The target is a DUF488 domain-containing protein.

Target sequence: MRLITRSFDNIPPEDQGYTVYAISTTKPQRYRDVTILWLFVPTYDAQIEYNKTKDSNKLNERMITILKHRASAIEDWVKSNSNAKICLVCWENLASCHRKLVADAIREAGEKAGVSVIVDIG

Starting nanobody, numbered sequentially along the chain: EVQLLESGGGLVQAGDSLRLSCAASGRTSSIKAMGWFRQAPGKEREFVAAIYLKIGDTYYADSVKGRFTISRDNAKNTVYLQMNSLKPEDTAIYYCAASLDDNLMLHYIEDKYDYWGQGTQVTVSS

The predicted pose of the binder on its target:
Amino acid sequence: MRLITRSFDNIPPEDQGYTVYAISTTKPQRYRDVTILWLFVPTYDAQIEYNKTKDSNKLNERMITILKHRASAIEDWVKSNSNAKICLVCWENLASCHRKLVADAIREAGEKAGVSVIVDIG
Amino acid sequence: EVQLLESGGGLVQAGDSLRLSCAASGRTSSIKAMGWFRQAPGKEREFVAAIYLKIGDTYYADSVKGRFTISRDNAKNTVYLQMNSLKPEDTAIYYCAASLDDNLMLHYIEDKYDYWGQGTQVTVSS
Repeated sequence: MRLITRSFDNIPPEDQGYTVYAISTTKPQRYRDVTILWLFVPTYDAQIEYNKTKDSNKLNERMITILKHRASAIEDWVKSNSNAKICLVCWENLASCHRKLVADAIREAGEKAGVSVIVDIG
Repeated sequence: EVQLLESGGGLVQAGDSLRLSCAASGRTSSIKAMGWFRQAPGKEREFVAAIYLKIGDTYYADSVKGRFTISRDNAKNTVYLQMNSLKPEDTAIYYCAASLDDNLMLHYIEDKYDYWGQGTQVTVSS
């Protein structure tokens, strides 16, 4: 598995062969056709709390717990995508986009599942 | 096609517990989420609980949090609603619903759910 993470402004060109997923609840209009991969999106309650407070540190704390609760589902996803090239995208602000935490969870799931995962966090 | 069959409804006293079951049959591999809705006489149908079968997330209406628990069996074709500390206000027809959509932000929206059971009556007397 080859995994990259990017902001919406840095999606790789189509000819590089990445399947692109958004991991945010919203997308820029120019990327409205990008599929949201809900496995890596915050829970409804965590997202609503963030929308009210704009507390990025609290959202990141919740995401750590969320990803642990989803660990079995993430491992299954990694097994199903063991030969894929995947780009996960969210908004430019890393604090409001949890893509580093998601990349770490995927790498850990790959180690547990015996799947090679090459990760490039951007 | 997906068919949903609810069971476990009945008449109970306030403070009692009940467990509802929803058995799914047909093309069940396409189901992403299952949920429970309820409709009291003269009221609109309202969200109760949902479970995302692959993701594992659960969601509850505020009125049932801490009292109701949604779960599934290991075979993944049946979901349960454990209802504890029942109140007269919980009296309703309870409907099982299934969704082909894994959008977590829409878990409480009736229109997201593609298949519906016929409902099972729960009556809680004071």

Every structure and effect reported here comes from prediction, not measurement.

## Mutant 1

In our computational screen, I55Q is predicted to weaken binding sharply. In the starting design, I55 of CDR2 rests against target W38, L39 and R70, whereas the mutant cannot be placed reliably. A polar amide probably suits the greasy W38 and L39 less well than isoleucine does. The starting design remains the running best.

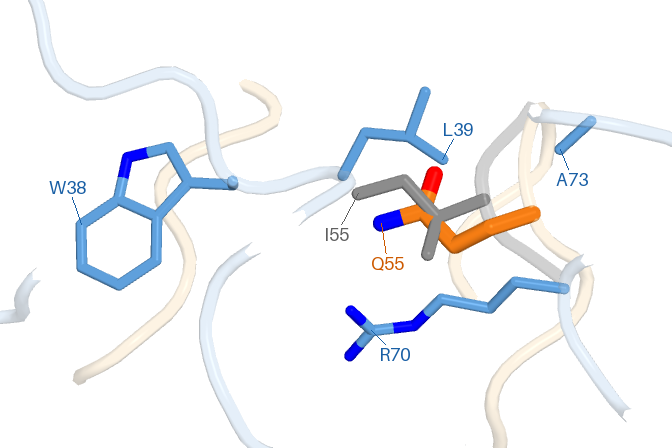
I55Q laid onto the earlier pose beside target W38, L39, R70 and A73, with the old side chain gray, the new one orange and target residues blue. Only one of the repeated predictions is pictured each time, with dashes for its possible hydrogen bonds; the text goes by what most predictions agree on, which may be fewer bonds.

## Mutant 2

We log I109R, and predicted affinity improves. Neither isoleucine nor arginine makes a lasting target contact at this CDR3 position, so the contacts do not explain the gain. I109R is carried forward.

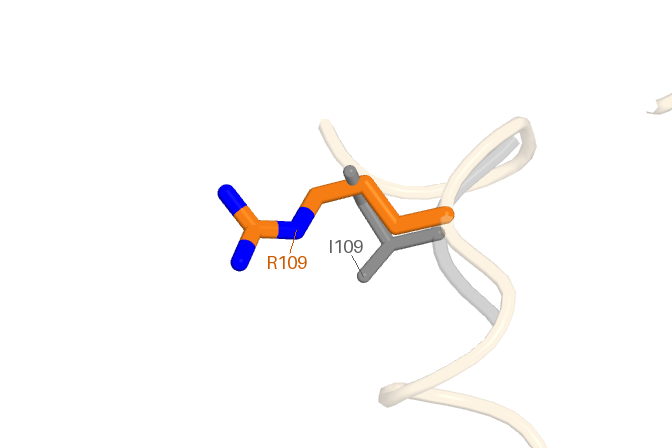
I109R, with no target residue close enough to draw.

## Mutant 3

We assess I55W, L104M, M105K and H107M; the binder is predicted to fall far below the running best. No dependable bound structure emerges. Previously, binder I55 and L104 lie against target W38, H107 meets target Y44, and M105 spans target T25, W38, Y44 and Q47. Tryptophan may crowd its site, or lysine may bury a charge, but no change is isolated.

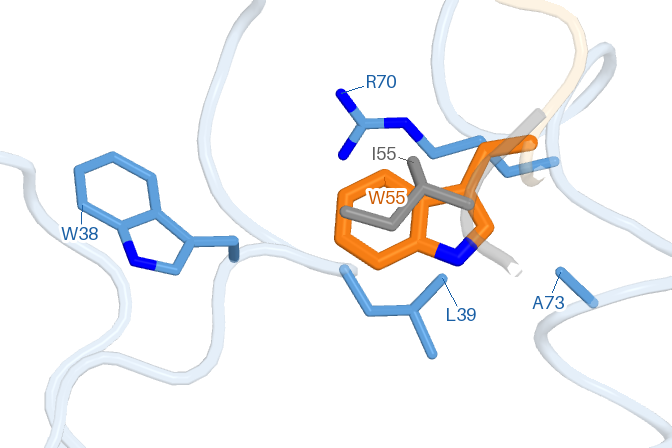
I55W with target W38, L39, R70 and A73.

## Mutant 4

Against the running best, the predicted binding outcome for D102E is a wash. Both acids lean on target W38 from CDR3, so the extra methylene seems tolerated without adding anything. The running best keeps D102.

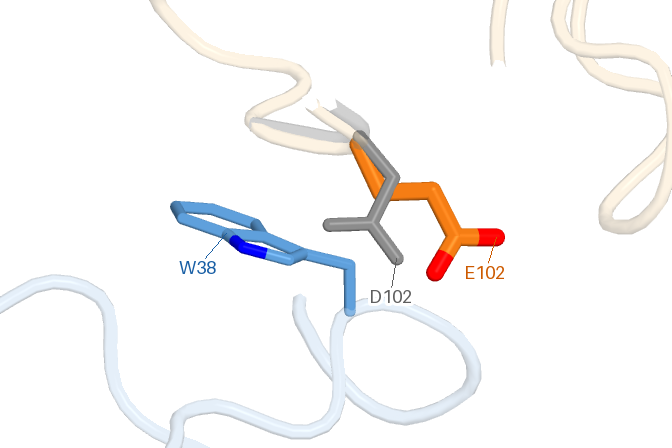
D102E beside target W38.

## Mutant 5

With I55L, D57N, D102S and L104P in place, the modelled binder badly underperforms the running best. Its position on the target becomes uncertain. Binder D57 forms a salt bridge with target R70 that neutral asparagine cannot reproduce, and the other three original residues all touch target W38. The lost charge or a proline constraining CDR3 could be responsible.

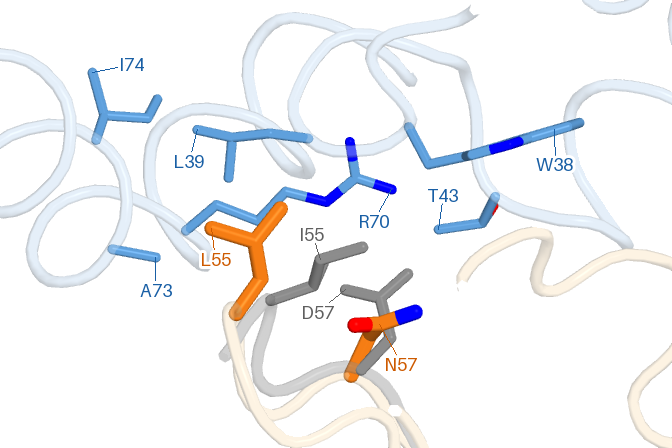
I55L and D57N laid onto the earlier pose, near target W38, L39, T43 and R70.

## Mutant 6

With I55L, Y59H, D102W and L104Y in place, computed binding is much weaker than for the running best. The mutant has no trustworthy placement. Binder Y59 normally sits against target Y44 and hydrogen-bonds to its backbone, which the shorter histidine may not reach. The other changes surround target W38, where two added aromatic side chains may be too bulky.

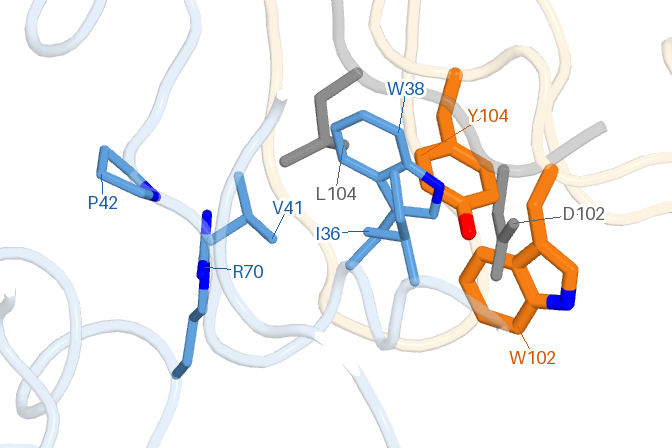
L104Y and D102W laid onto the earlier pose, near target W38, V41, P42 and R70.

## Mutant 7

In the screen, I55F, D57E, Y59F and H107Y together are predicted to weaken binding greatly. No convincing complex forms. Phenylalanine at binder position 59 lacks the hydroxyl that likely bonds to the backbone of target Y44. Glutamate keeps the charge facing target R70 but lengthens its reach, while positions 55 and 107 grow beside target W38 and Y44, respectively. Any of these could spoil the fit.

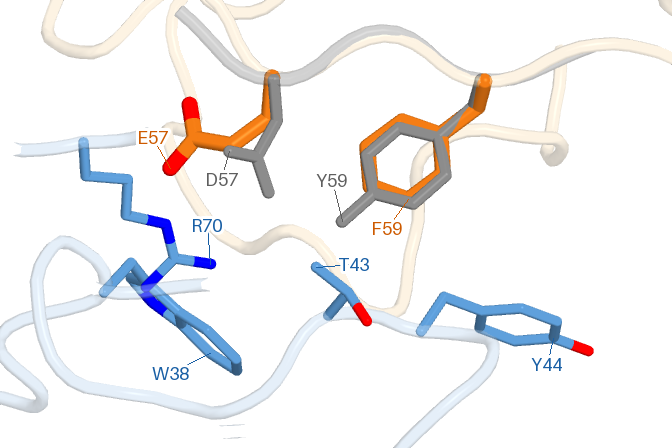
Y59F and D57E laid onto the earlier pose, with target W38, T43, Y44 and R70.

## Mutant 8

We log D102H, L104V, H107M and Y108F, and predicted affinity drops steeply. In the running best, the first two positions contact target W38 and the other two contact target Y44; the mutant's contacts cannot be read reliably. Reshaping CDR3 against both rings at once may be more than the interface tolerates.

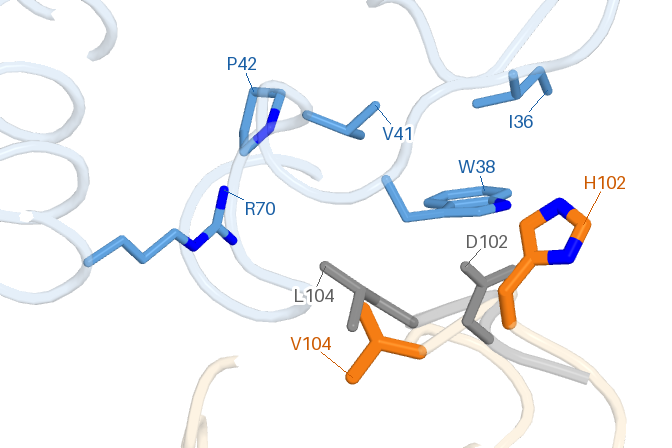
L104V and D102H laid onto the earlier pose, near target I36, W38, V41 and P42.

## Mutant 9

For K54R, D101S, D102E and Y108R, the predicted outcome relative to the running best is a gain. Binder K54 only grazes target A73, while the longer R54 also brushes target L37, L39 and W77. Position 101 has no stable contact before or after. Binder E102 stays on target W38, and R108 stays on target Y44, plausibly because arginine's flat, charged end suits an aromatic ring. The unchanged binder Y59 picks up target T43.

D102E alone made no clear difference, and the other changes are not isolated, so the credit belongs to the set. All four are carried forward.

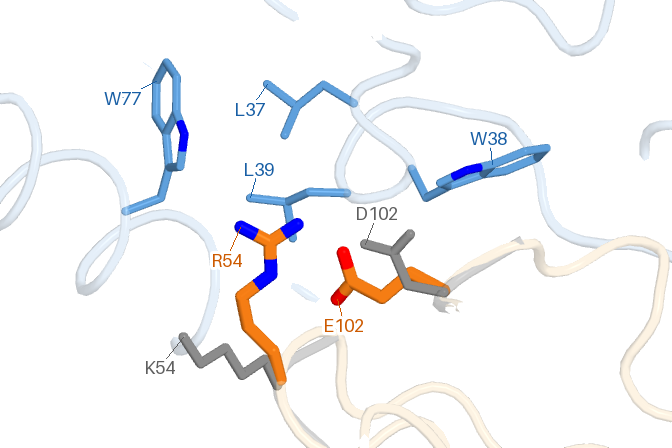
K54R and D102E with target L37, W38, L39 and W77.

## Mutant 10

We assess R54H, D57V, Y59F and E102L; the binder is expected to trail the running best by a wide margin. It finds no reliable seat on the target. Valine cannot pair with the charge of target R70, and phenylalanine has no hydroxyl to offer the backbone of target Y44. These losses are plausible causes, though the changes at binder 54, on the interface's edge, and 102, against target W38, may contribute.

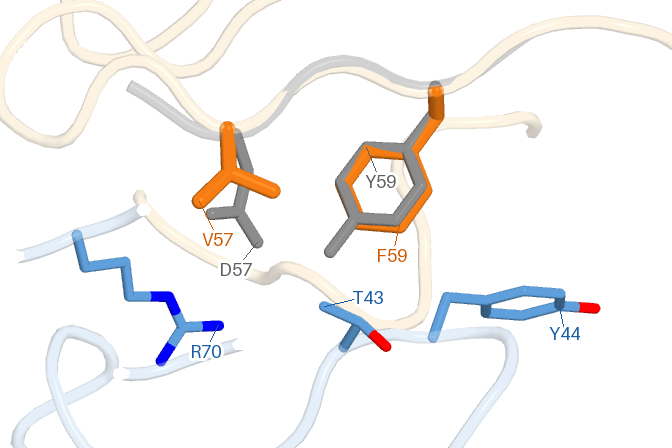
Y59F and D57V laid onto the earlier pose, with target T43, Y44 and R70.

## Mutant 11

With D57N, E102D, N103F and R108Q in place, the binder appears far weaker than the running best in the prediction. Its bound arrangement is unresolved. Aspartate at 102 was acceptable earlier, so suspicion falls on removing the charge opposite target R70, adding bulk against target W38, or replacing the arginine on target Y44.

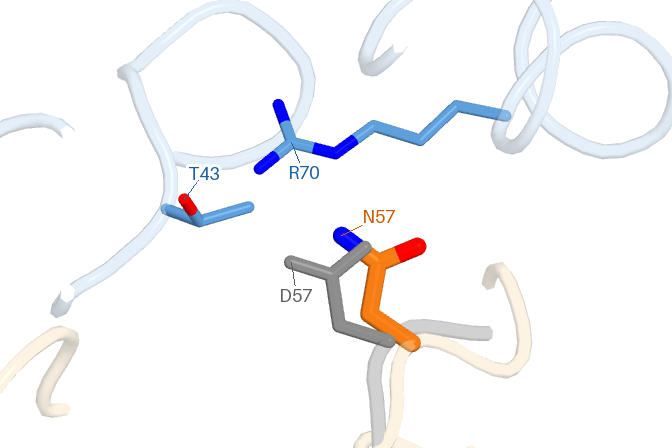
D57N laid onto the earlier pose, with target T43 and R70.

## Mutant 12

With M34V in place, predicted binding is about the same as for the running best. Neither side chain at this CDR1 position engages the target consistently, which fits the lack of effect. M34 stays.

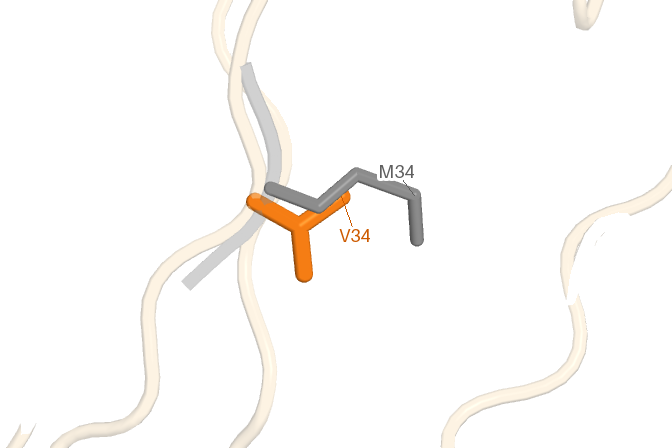
M34V, with no target residue near enough to show.

## Mutant 13

In the screen, R54S, L100K, L104I and R108Y are predicted to leave binding essentially unchanged. Binder S54 retains only a glancing contact with target A73, and position 100 still has no persistent partner. Binder I104 holds target W38 and adds T43, while Y108 meets target Y44 as arginine did. Meanwhile, binder I55 loses target W38 and R70. Gains and losses may cancel, and neither replaced arginine seems indispensable. These changes are not kept.

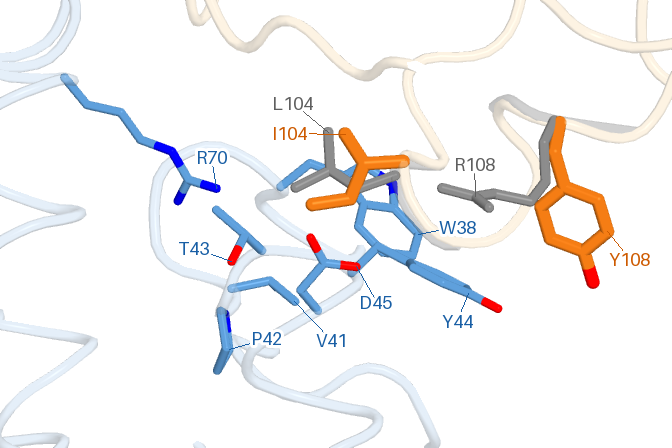
L104I and R108Y near target W38, T43, Y44 and D45.

## Mutant 14

We log N103K, and predicted affinity worsens dramatically. Binder N103 nestles against target W38, and this change alone leaves no credible bound structure. Lysine is longer and positively charged, so the site may need a compact, neutral side chain. That would also fit the loss in the mutant containing N103F.

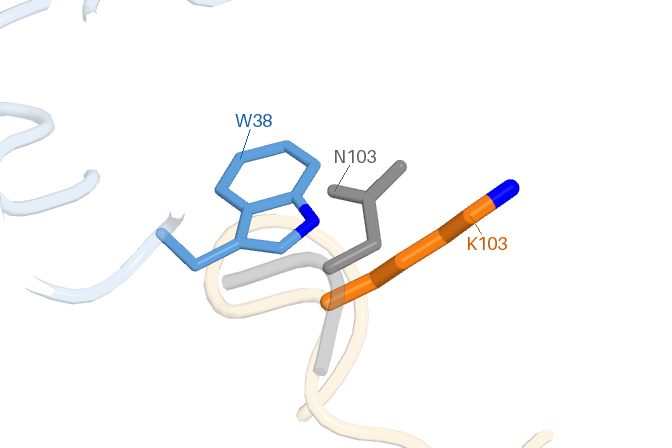
N103K beside target W38.

## Mutant 15

We assess D114N; the binder is predicted to perform like the running best. This CDR3 position has no sustained target contact with either residue, so its charge seems to matter little. D114 stays.

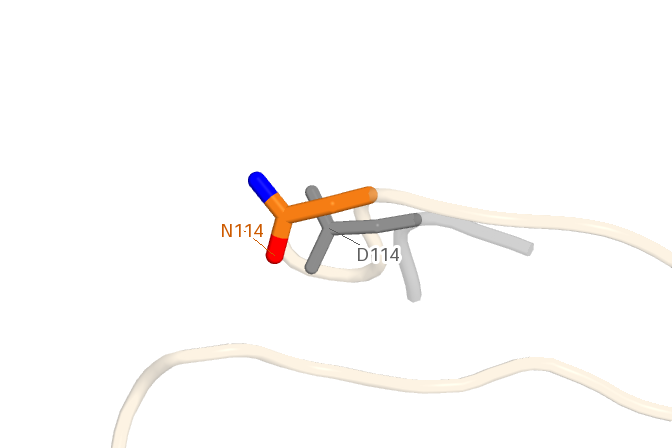
D114N, with no target residue within drawing range.

## The final design

Mutant 9 is the overall best, carrying K54R, D101S, D102E, Y108R and I109R. It is predicted to bind better than the start, with moderate confidence in the modelled interface.

Final sequence: EVQLLESGGGLVQAGDSLRLSCAASGRTSSIKAMGWFRQAPGKEREFVAAIYLRIGDTYYADSVKGRFTISRDNAKNTVYLQMNSLKPEDTAIYYCAASLSENLMLHRREDKYDYWGQGTQVTVSS

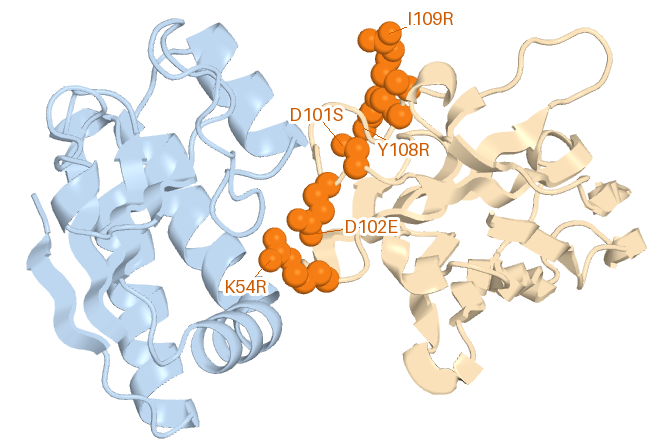
The whole final complex, with the target pale blue, the binder pale orange and side chains that differ from the start as orange spheres.

## What this target wants

The predictions favor a binder that covers target W38 and Y44 and offers an acid to target R70. In CDR2, that means hydrophobic I55 against target W38 and L39, D57 for the salt bridge, and Y59 for packing and a backbone hydrogen bond at target Y44. The evidence for D57 and Y59 comes only from combined changes.

In CDR3, they favor M105 spanning both target rings, with compact N103, leucine or isoleucine at 104, and either acid at 102 around target W38. Binder H107 and either arginine or tyrosine at 108 cover target Y44. Arginine at 109 is also favored, for reasons the contacts do not show.

The clearest changes to avoid are I55Q and N103K, each sufficient for a large predicted loss. Replacing several contact residues together is usually costly in these predictions too, even when some substitutions look conservative.